Antibody variants against a DUF4440 domain-containing protein

The target, a DUF4440 domain-containing protein from Cyclobacteriaceae: MDDVLITTGAGTLISGKKALQDYIKRASGPKMYWIRTPEEIKVNPESKLAWETGTWKGYFEDSDKPVVGGNYSAQWTKKSGIWLIQSQLFVTLTLE

The starting Fv, with heavy (HC) and light (LC) chains each numbered sequentially: VH: EVQLVESGGGLVQPGGSLRLSCAASGFPLLGWAIHWVRQAPGKGLEWVASIYVSGSNTYYADSVKGRFTISADTSKNTAYLQMNSLRAEDTAVYYCARSEYGWPIDYWGQGTLVTVSS VL: DIQMTQSPSSLSASVGDRVTITCRASQSIDDSLAWYQQKPGKAPKLLIYSAEDLESGVPSRFSGSRSGTDFTLTISSLQPEDFATYYCQQSYSTLYTFGQGTKVEIK

Folding the sequences together gives this model.
């Protein structure tokens, strides 16, 4: 989404596709991968909106032990005819 | 306003111990990695240790492995460097610094001096 | 461990000069290289990240480049406030390493 809104796990607000692209480009530390695990999805077909919640974990590429994680929520929209993420909220929590 | 304030430096004899603190304000430590980087007088920068606070994952330079322990207390928003079996070559200004996971170090504290001398 | 070999160790230059500092990695580190500036008695300051990208608030006379495992910091027209020591740092590994530094002095 060109008007996507994201709050990072560290609390940084990213507004719009360009800001997200710039944020991703800034990543220059050890390479990481991310896994989201959806736990609940609720759809309102009349508004063409969906709400998703779950957990997320981040890993360094050569490890299967998580280094960071927490909870997220996402709002999806189908206004363009396909489901796209319009917003996501992340929070970093202590891993168990 | 982001701040990192190091404390706990001082004079210590070889073989002694010292604990450095890095008090963070303006951001929650839990979402970040904390790094200790030292600089001997007149010398360059040397990375010492890192902690990725959310998972409590720690990494150490070979020169300090087994002697230094990095830790964090999210309730006090403070990271620590426990330094044991200190040697003269550990004499340096110790900086703490932060980075988001997978990101560059974007902020450094002002440093605290550790002097190891007989 | 990944070694970073920085050159020169020092240089003298005049205001307005073009200055080039080189850093070589002992293995491939992709673009995971940063450049820092440090003035006497101060903490380091981030200039360049991802080898070529300018940190916010850093003057455009600073630029970074990469050719394989060779990385270059360039100051296109040296200003009085640029006399400092510069360090490269690899962040490809969780075991970070710095170059030994380059001191830029007034000629």

Every structure and every effect on binding described here is a computed prediction, not a measurement.

1. What does HC G55P/Y101L do to the starting design, the first parent? The modelled interface deteriorates sharply. In CDR-H2, HC G55 makes a backbone hydrogen bond with target V67. Proline, which has no amide hydrogen, only rests against target P66, V67 and L95, and neighbouring HC S54 loses contact with target V68. In CDR-H3, leucine keeps the tyrosine's contacts with target M32, V67 and V68, so proline is the likelier culprit.

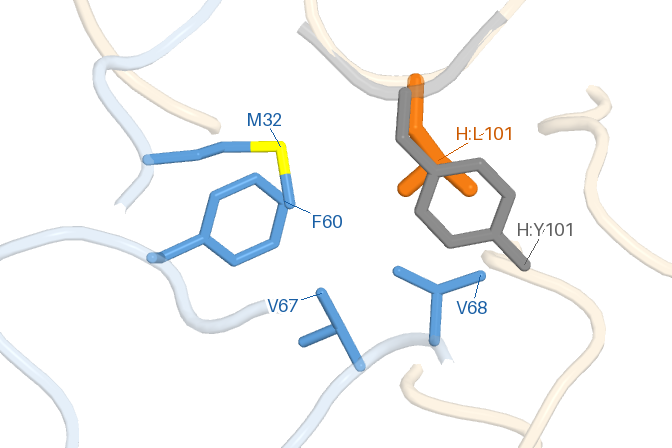
HC Y101L near target M32, F60, V67 and V68, with the old side chain gray, the new one orange and target residues blue. Dashes in these pictures mark polar contacts in a single prediction; a bond that most other predictions lack is treated as absent in the text.

2. How does HC L30W/G55V with LC Y49E fare? It brings a large predicted loss, and the candidate cannot be placed reliably. In the parent, HC L30 of CDR-H1 lies against target T92, L93 and T94, HC G55 bonds to target V67, and framework LC Y49 leans on target R26. Crowding by tryptophan or valine is plausible, but there are no trustworthy new contacts to test that idea.

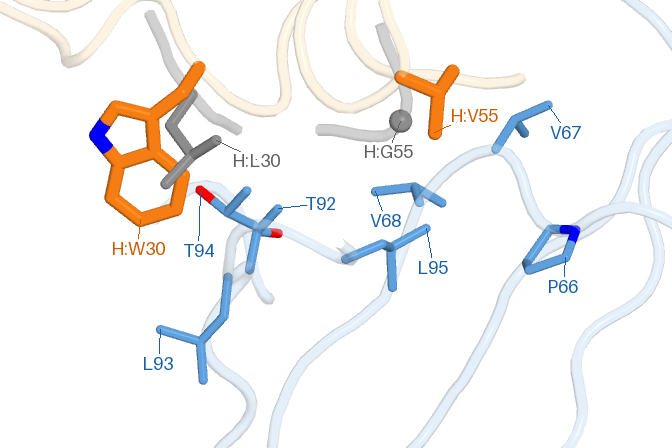
HC L30W/G55V with target P66 to V68 and T92 to L95.

3. What follows from HC L30Y/S54A? A predicted loss. Tyrosine still touches target T92 and L93 and adds hydrogen bonds to the backbone of L93 and T94. Alanine stays against target V68 but lacks the serine's bonds to the backbone of target G69, L93 and L95. The small hydroxyl side chain may anchor CDR-H2 in a way the tyrosine cannot make up for.

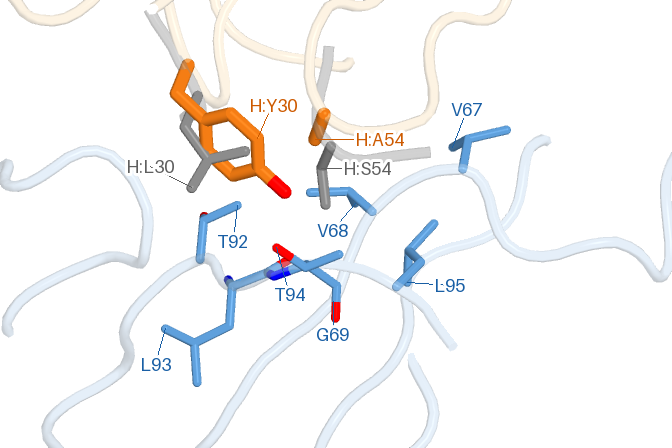
HC L30Y/S54A with target V67 to G69 and T92 to L95.

4. Does HC Y101F/W103Q with LC Y96W alter the picture? The modelled interface is about as good as before, and the parent stays. Phenylalanine keeps the contacts of HC Y101, suggesting its hydroxyl is dispensable. Glutamine trades the tryptophan's broad contact with target Y23, R26 and A27 for hydrogen bonds to R26 and the Y23 backbone. LC W96 loses touch with target P30, while HC E100 gains bonds to target T8 and T12. These effects may cancel.

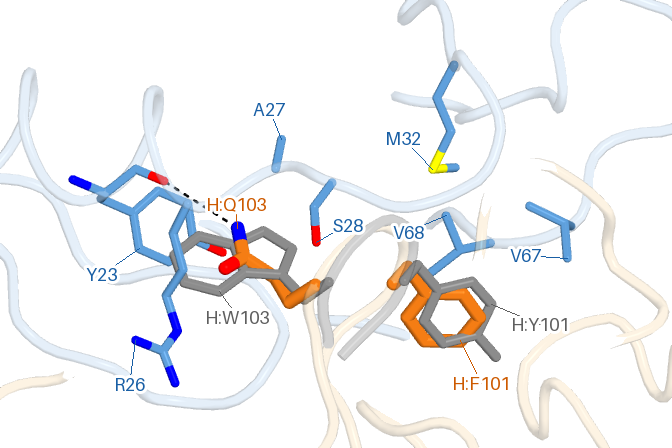
HC W103Q/Y101F with target Y23, R26, A27, M32, V67 and V68.

5. What comes of HC N57R/G102P with LC D53Y? The modelled interface improves, and this candidate becomes the parent. Arginine in CDR-H2 exchanges the asparagine's bond to the target P66 backbone for bonds to target S63 and the K65 backbone. Proline retains the glycine's backbone bonds with target S28 and G29, adds contact with G29 and M32, and may stiffen CDR-H3. In CDR-L2, tyrosine lies along target K25, giving up the aspartate's salt bridge. No single change can yet take the credit.

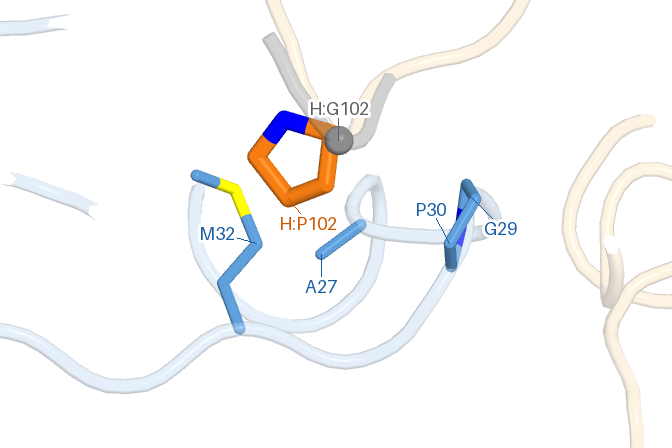
HC G102P with target A27, G29, P30 and M32.

6. What happens with HC R57N and LC Y53D, which leave only the proline from that set? The result is a predicted loss. Asparagine returns to the target P66 backbone, abandoning S63 and K65, and aspartate restores the salt bridge with target K25. The arginine, the tyrosine or both therefore seem to contribute, and that salt bridge does not compensate for their removal.

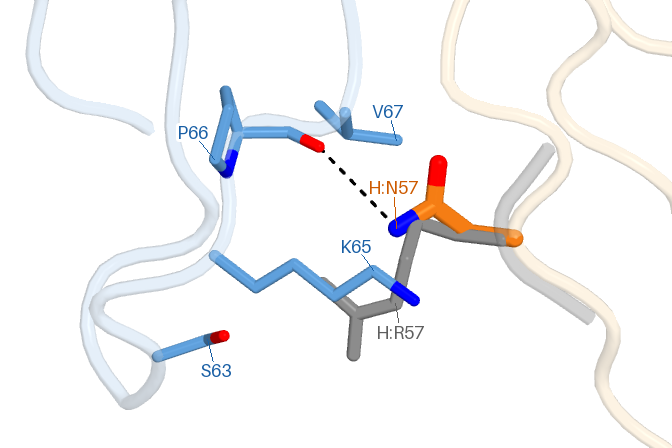
HC R57N with target S63, K65, P66 and V67.

7. Where does HC S54L/P102Y lead? To a large predicted loss, with no dependable bound arrangement. In the parent, both residues sit close enough to bond to the target's backbone, the serine at G69, L93 and L95 and the proline at S28 and G29. Larger side chains may not fit such close quarters, though the two changes cannot be separated.

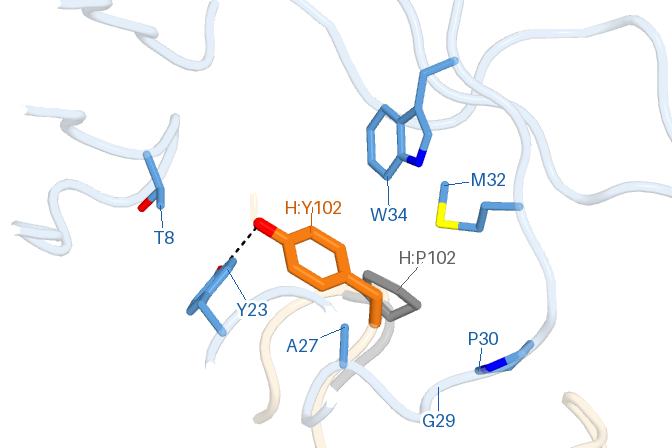
HC P102Y with target Y23, A27, G29, P30, M32 and W34.

8. How does HC Y52T/G55Y with LC T94S compare? The modelled interface deteriorates. Threonine bonds to the target V67 backbone but gives up the contact HC Y52 made with target F60. HC Y55 spreads over target P66 to V68, L95 and E96, without the glycine's backbone bond. In CDR-L3, serine only grazes target P30 and F60, and HC R57 slips off target S63 and K65. Extra contact area apparently cannot replace the original fit.

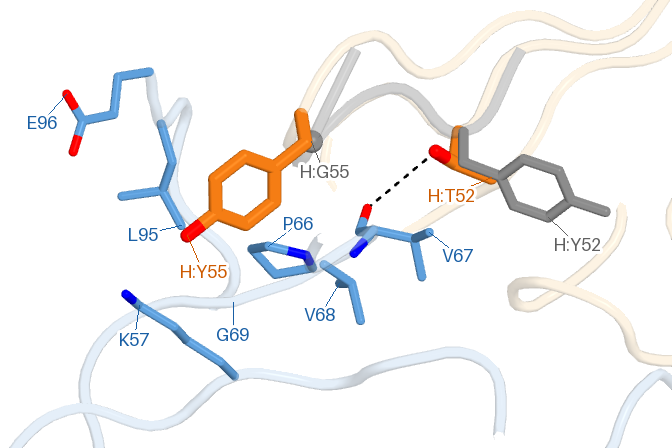
HC G55Y/Y52T with target P66 to G69, L95 and E96.

9. What is the effect of HC S54F/E100N/W103S? The modelled interface deteriorates greatly. Phenylalanine touches target P66 to G69 and L95, but the serine's hydrogen bonds vanish, as does the bond from HC G55 to target V67. Asparagine lacks the glutamate's bonds to target T8 and Y23, and serine is too small to cover target Y23, R26 and A27 as tryptophan did. CDR-H2 and CDR-H3 both seem to lose their footing.

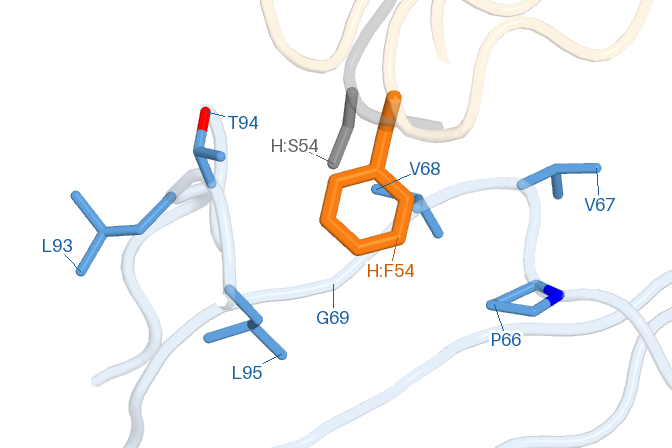
HC S54F with target P66 to G69 and L93 to L95.

10. What about LC S32G/Y53H? This candidate shows a predicted loss. Glycine in CDR-L1 has no hydroxyl to continue the serine's bond to the target S28 backbone. Histidine still meets target K25, though with a smaller ring, and HC P104 loses contact with target R26. Either change could loosen the hold on this stretch.

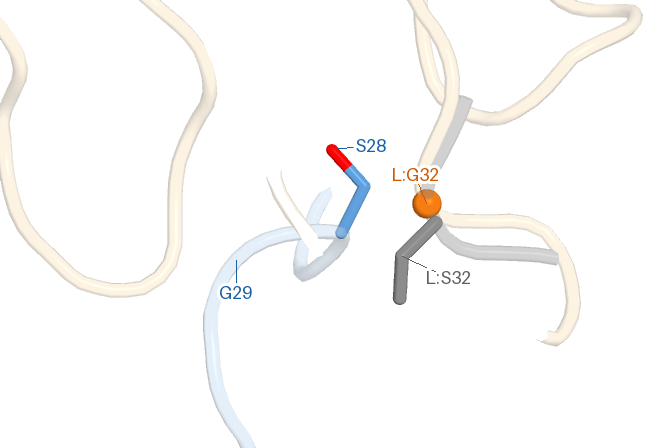
LC S32G with target S28 and G29.

11. How does the interface respond to LC S50R/S93K? In the model, it deteriorates. Arginine keeps the serine's bond to the target K25 backbone and adds contact with R26, A27 and S28. Lysine, like the serine before it, scarcely reaches target P30. The contacts do not explain the loss, although added positive charge near target K25 and R26 could be unfavorable.

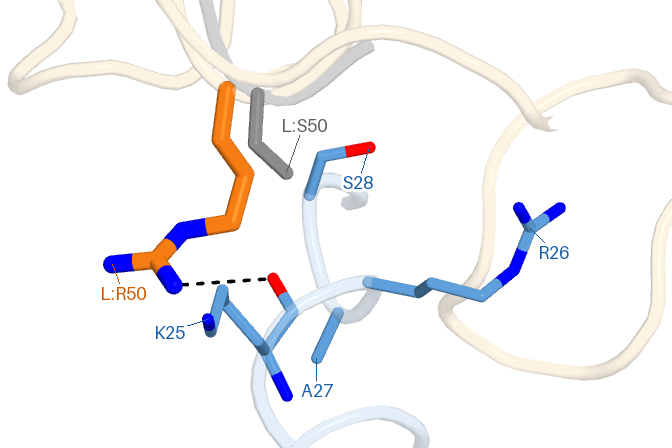
LC S50R with target K25, R26, A27 and S28.

12. What results from HC V53A with LC T94R? A predicted gain, making this candidate the parent. Arginine gives up the threonine's contact with target P30, stays against F60 and forms a salt bridge with D62. Neither valine nor alanine at HC 53 steadily touches the target. Elsewhere, HC W32 bonds to the target A10 backbone and HC E100 to target T12, while HC R57 loses its hydrogen bonds. The salt bridge is an appealing explanation, but alanine may help indirectly.

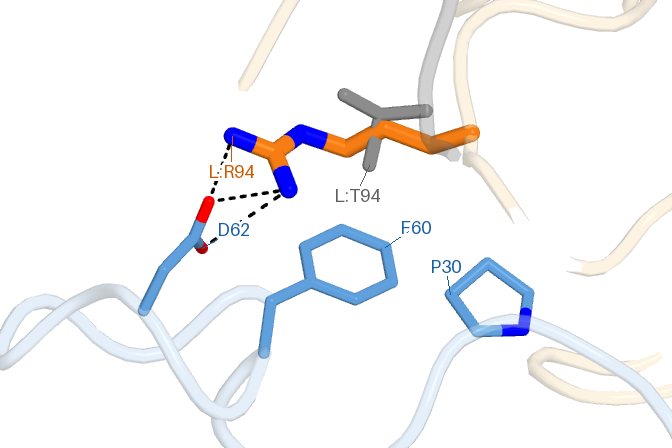
LC T94R with target P30, F60 and D62.

13. What does HC S56H/Y101V/W103H bring? The modelled interface improves, and these changes enter the parent. HC H56 bonds to the target L95 backbone, where serine made no lasting contact. Valine touches target M32, whereas the parent's tyrosine touched V68. HC H103 keeps the tryptophan's contacts with target Y23, R26 and A27 and adds hydrogen bonds to R26 and the Y23 backbone. A polar ring plausibly combines the merits of tryptophan and glutamine, though its share of the gain is unknown.

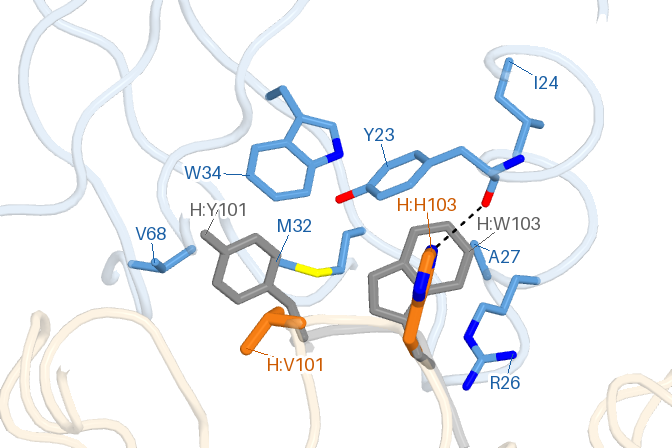
HC W103H/Y101V with target Y23, R26, A27, M32 and V68.

14. How does HC Y52D/R57H with LC S32E turn out? The predicted loss is large. Aspartate remains by target V67 but leaves F60. Histidine bonds to the target K65 backbone and removes the arginine's like charge beside that lysine, yet HC S54 loses its hold on target V68 and G69. Glutamate bonds to the backbone of target G29 instead of S28. Replacing an aromatic ring with a charge beside hydrophobic residues may be the main cost.

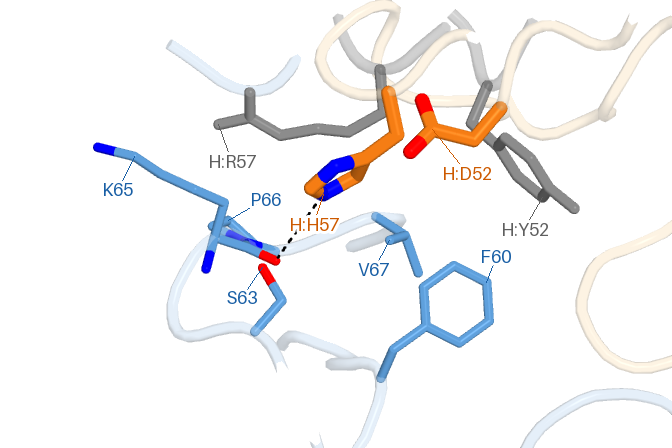
HC R57H/Y52D with target F60, S63, K65, P66 and V67.

15. What does HC R57N/H103F do? It causes a predicted loss. Asparagine again bonds to the target P66 backbone and gives up contact with K65. Phenylalanine covers target Y23, R26 and A27 but cannot make the histidine's hydrogen bonds. The bonds from HC W32 to target A10 and from HC E100 to target T12 also disappear. This fits a benefit from a polar ring at HC 103, although the asparagine could equally be responsible.

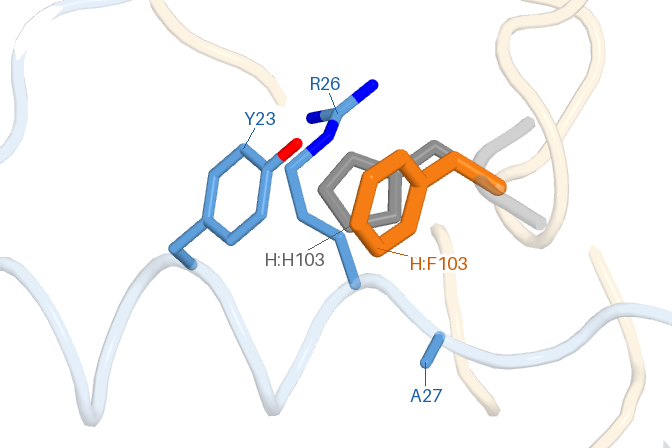
HC H103F with target Y23, R26 and A27.

The best design is candidate 13, carrying HC V53A/S56H/N57R/Y101V/G102P/W103H and LC D53Y/T94R. Its interface is confidently modelled and shows a large predicted gain over the start.

Its sequence: VH: EVQLVESGGGLVQPGGSLRLSCAASGFPLLGWAIHWVRQAPGKGLEWVASIYASGHRTYYADSVKGRFTISADTSKNTAYLQMNSLRAEDTAVYYCARSEVPHPIDYWGQGTLVTVSS VL: DIQMTQSPSSLSASVGDRVTITCRASQSIDDSLAWYQQKPGKAPKLLIYSAEYLESGVPSRFSGSRSGTDFTLTISSLQPEDFATYYCQQSYSRLYTFGQGTKVEIK

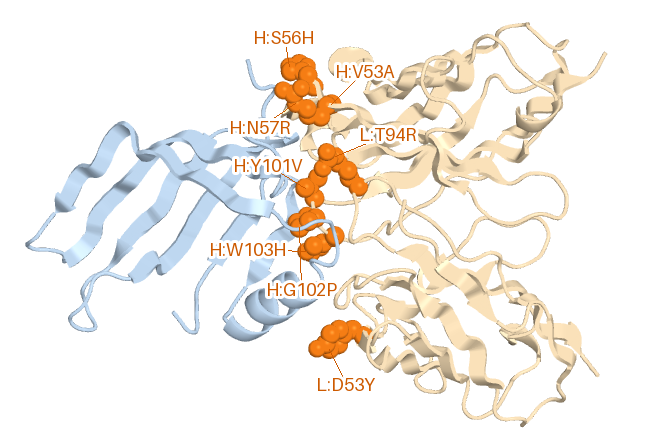
The final complex, with the target pale blue, the binder pale orange and side chains that differ from the start as orange spheres.

What does this target want from a binder? Since changes always came in groups, each preference is an inference. Along target V67 to G69 and L93 to L95, the predictions favor small residues that bond to backbone: serine at HC 54 and glycine at HC 55, with histidine beside them at HC 56. Around target F60 and V67 they favor aromatic HC Y52 and long HC R57, despite nearby target K65, with LC R94 reaching target D62.

Across target Y23 to M32, they favor a compact proline at HC 102, a hydrophobic residue at HC 101 and a ring that can hydrogen-bond at HC 103. HC E100 supplies bonds to target T8, T12 and Y23, LC S32 and S50 bond to the target's backbone, and LC Y53 lies along target K25.

The predictions argue against bulk at HC 54 or 55, removing the ring at HC 52, lengthening LC 50 to arginine, and trading backbone hydrogen bonds for contact area alone.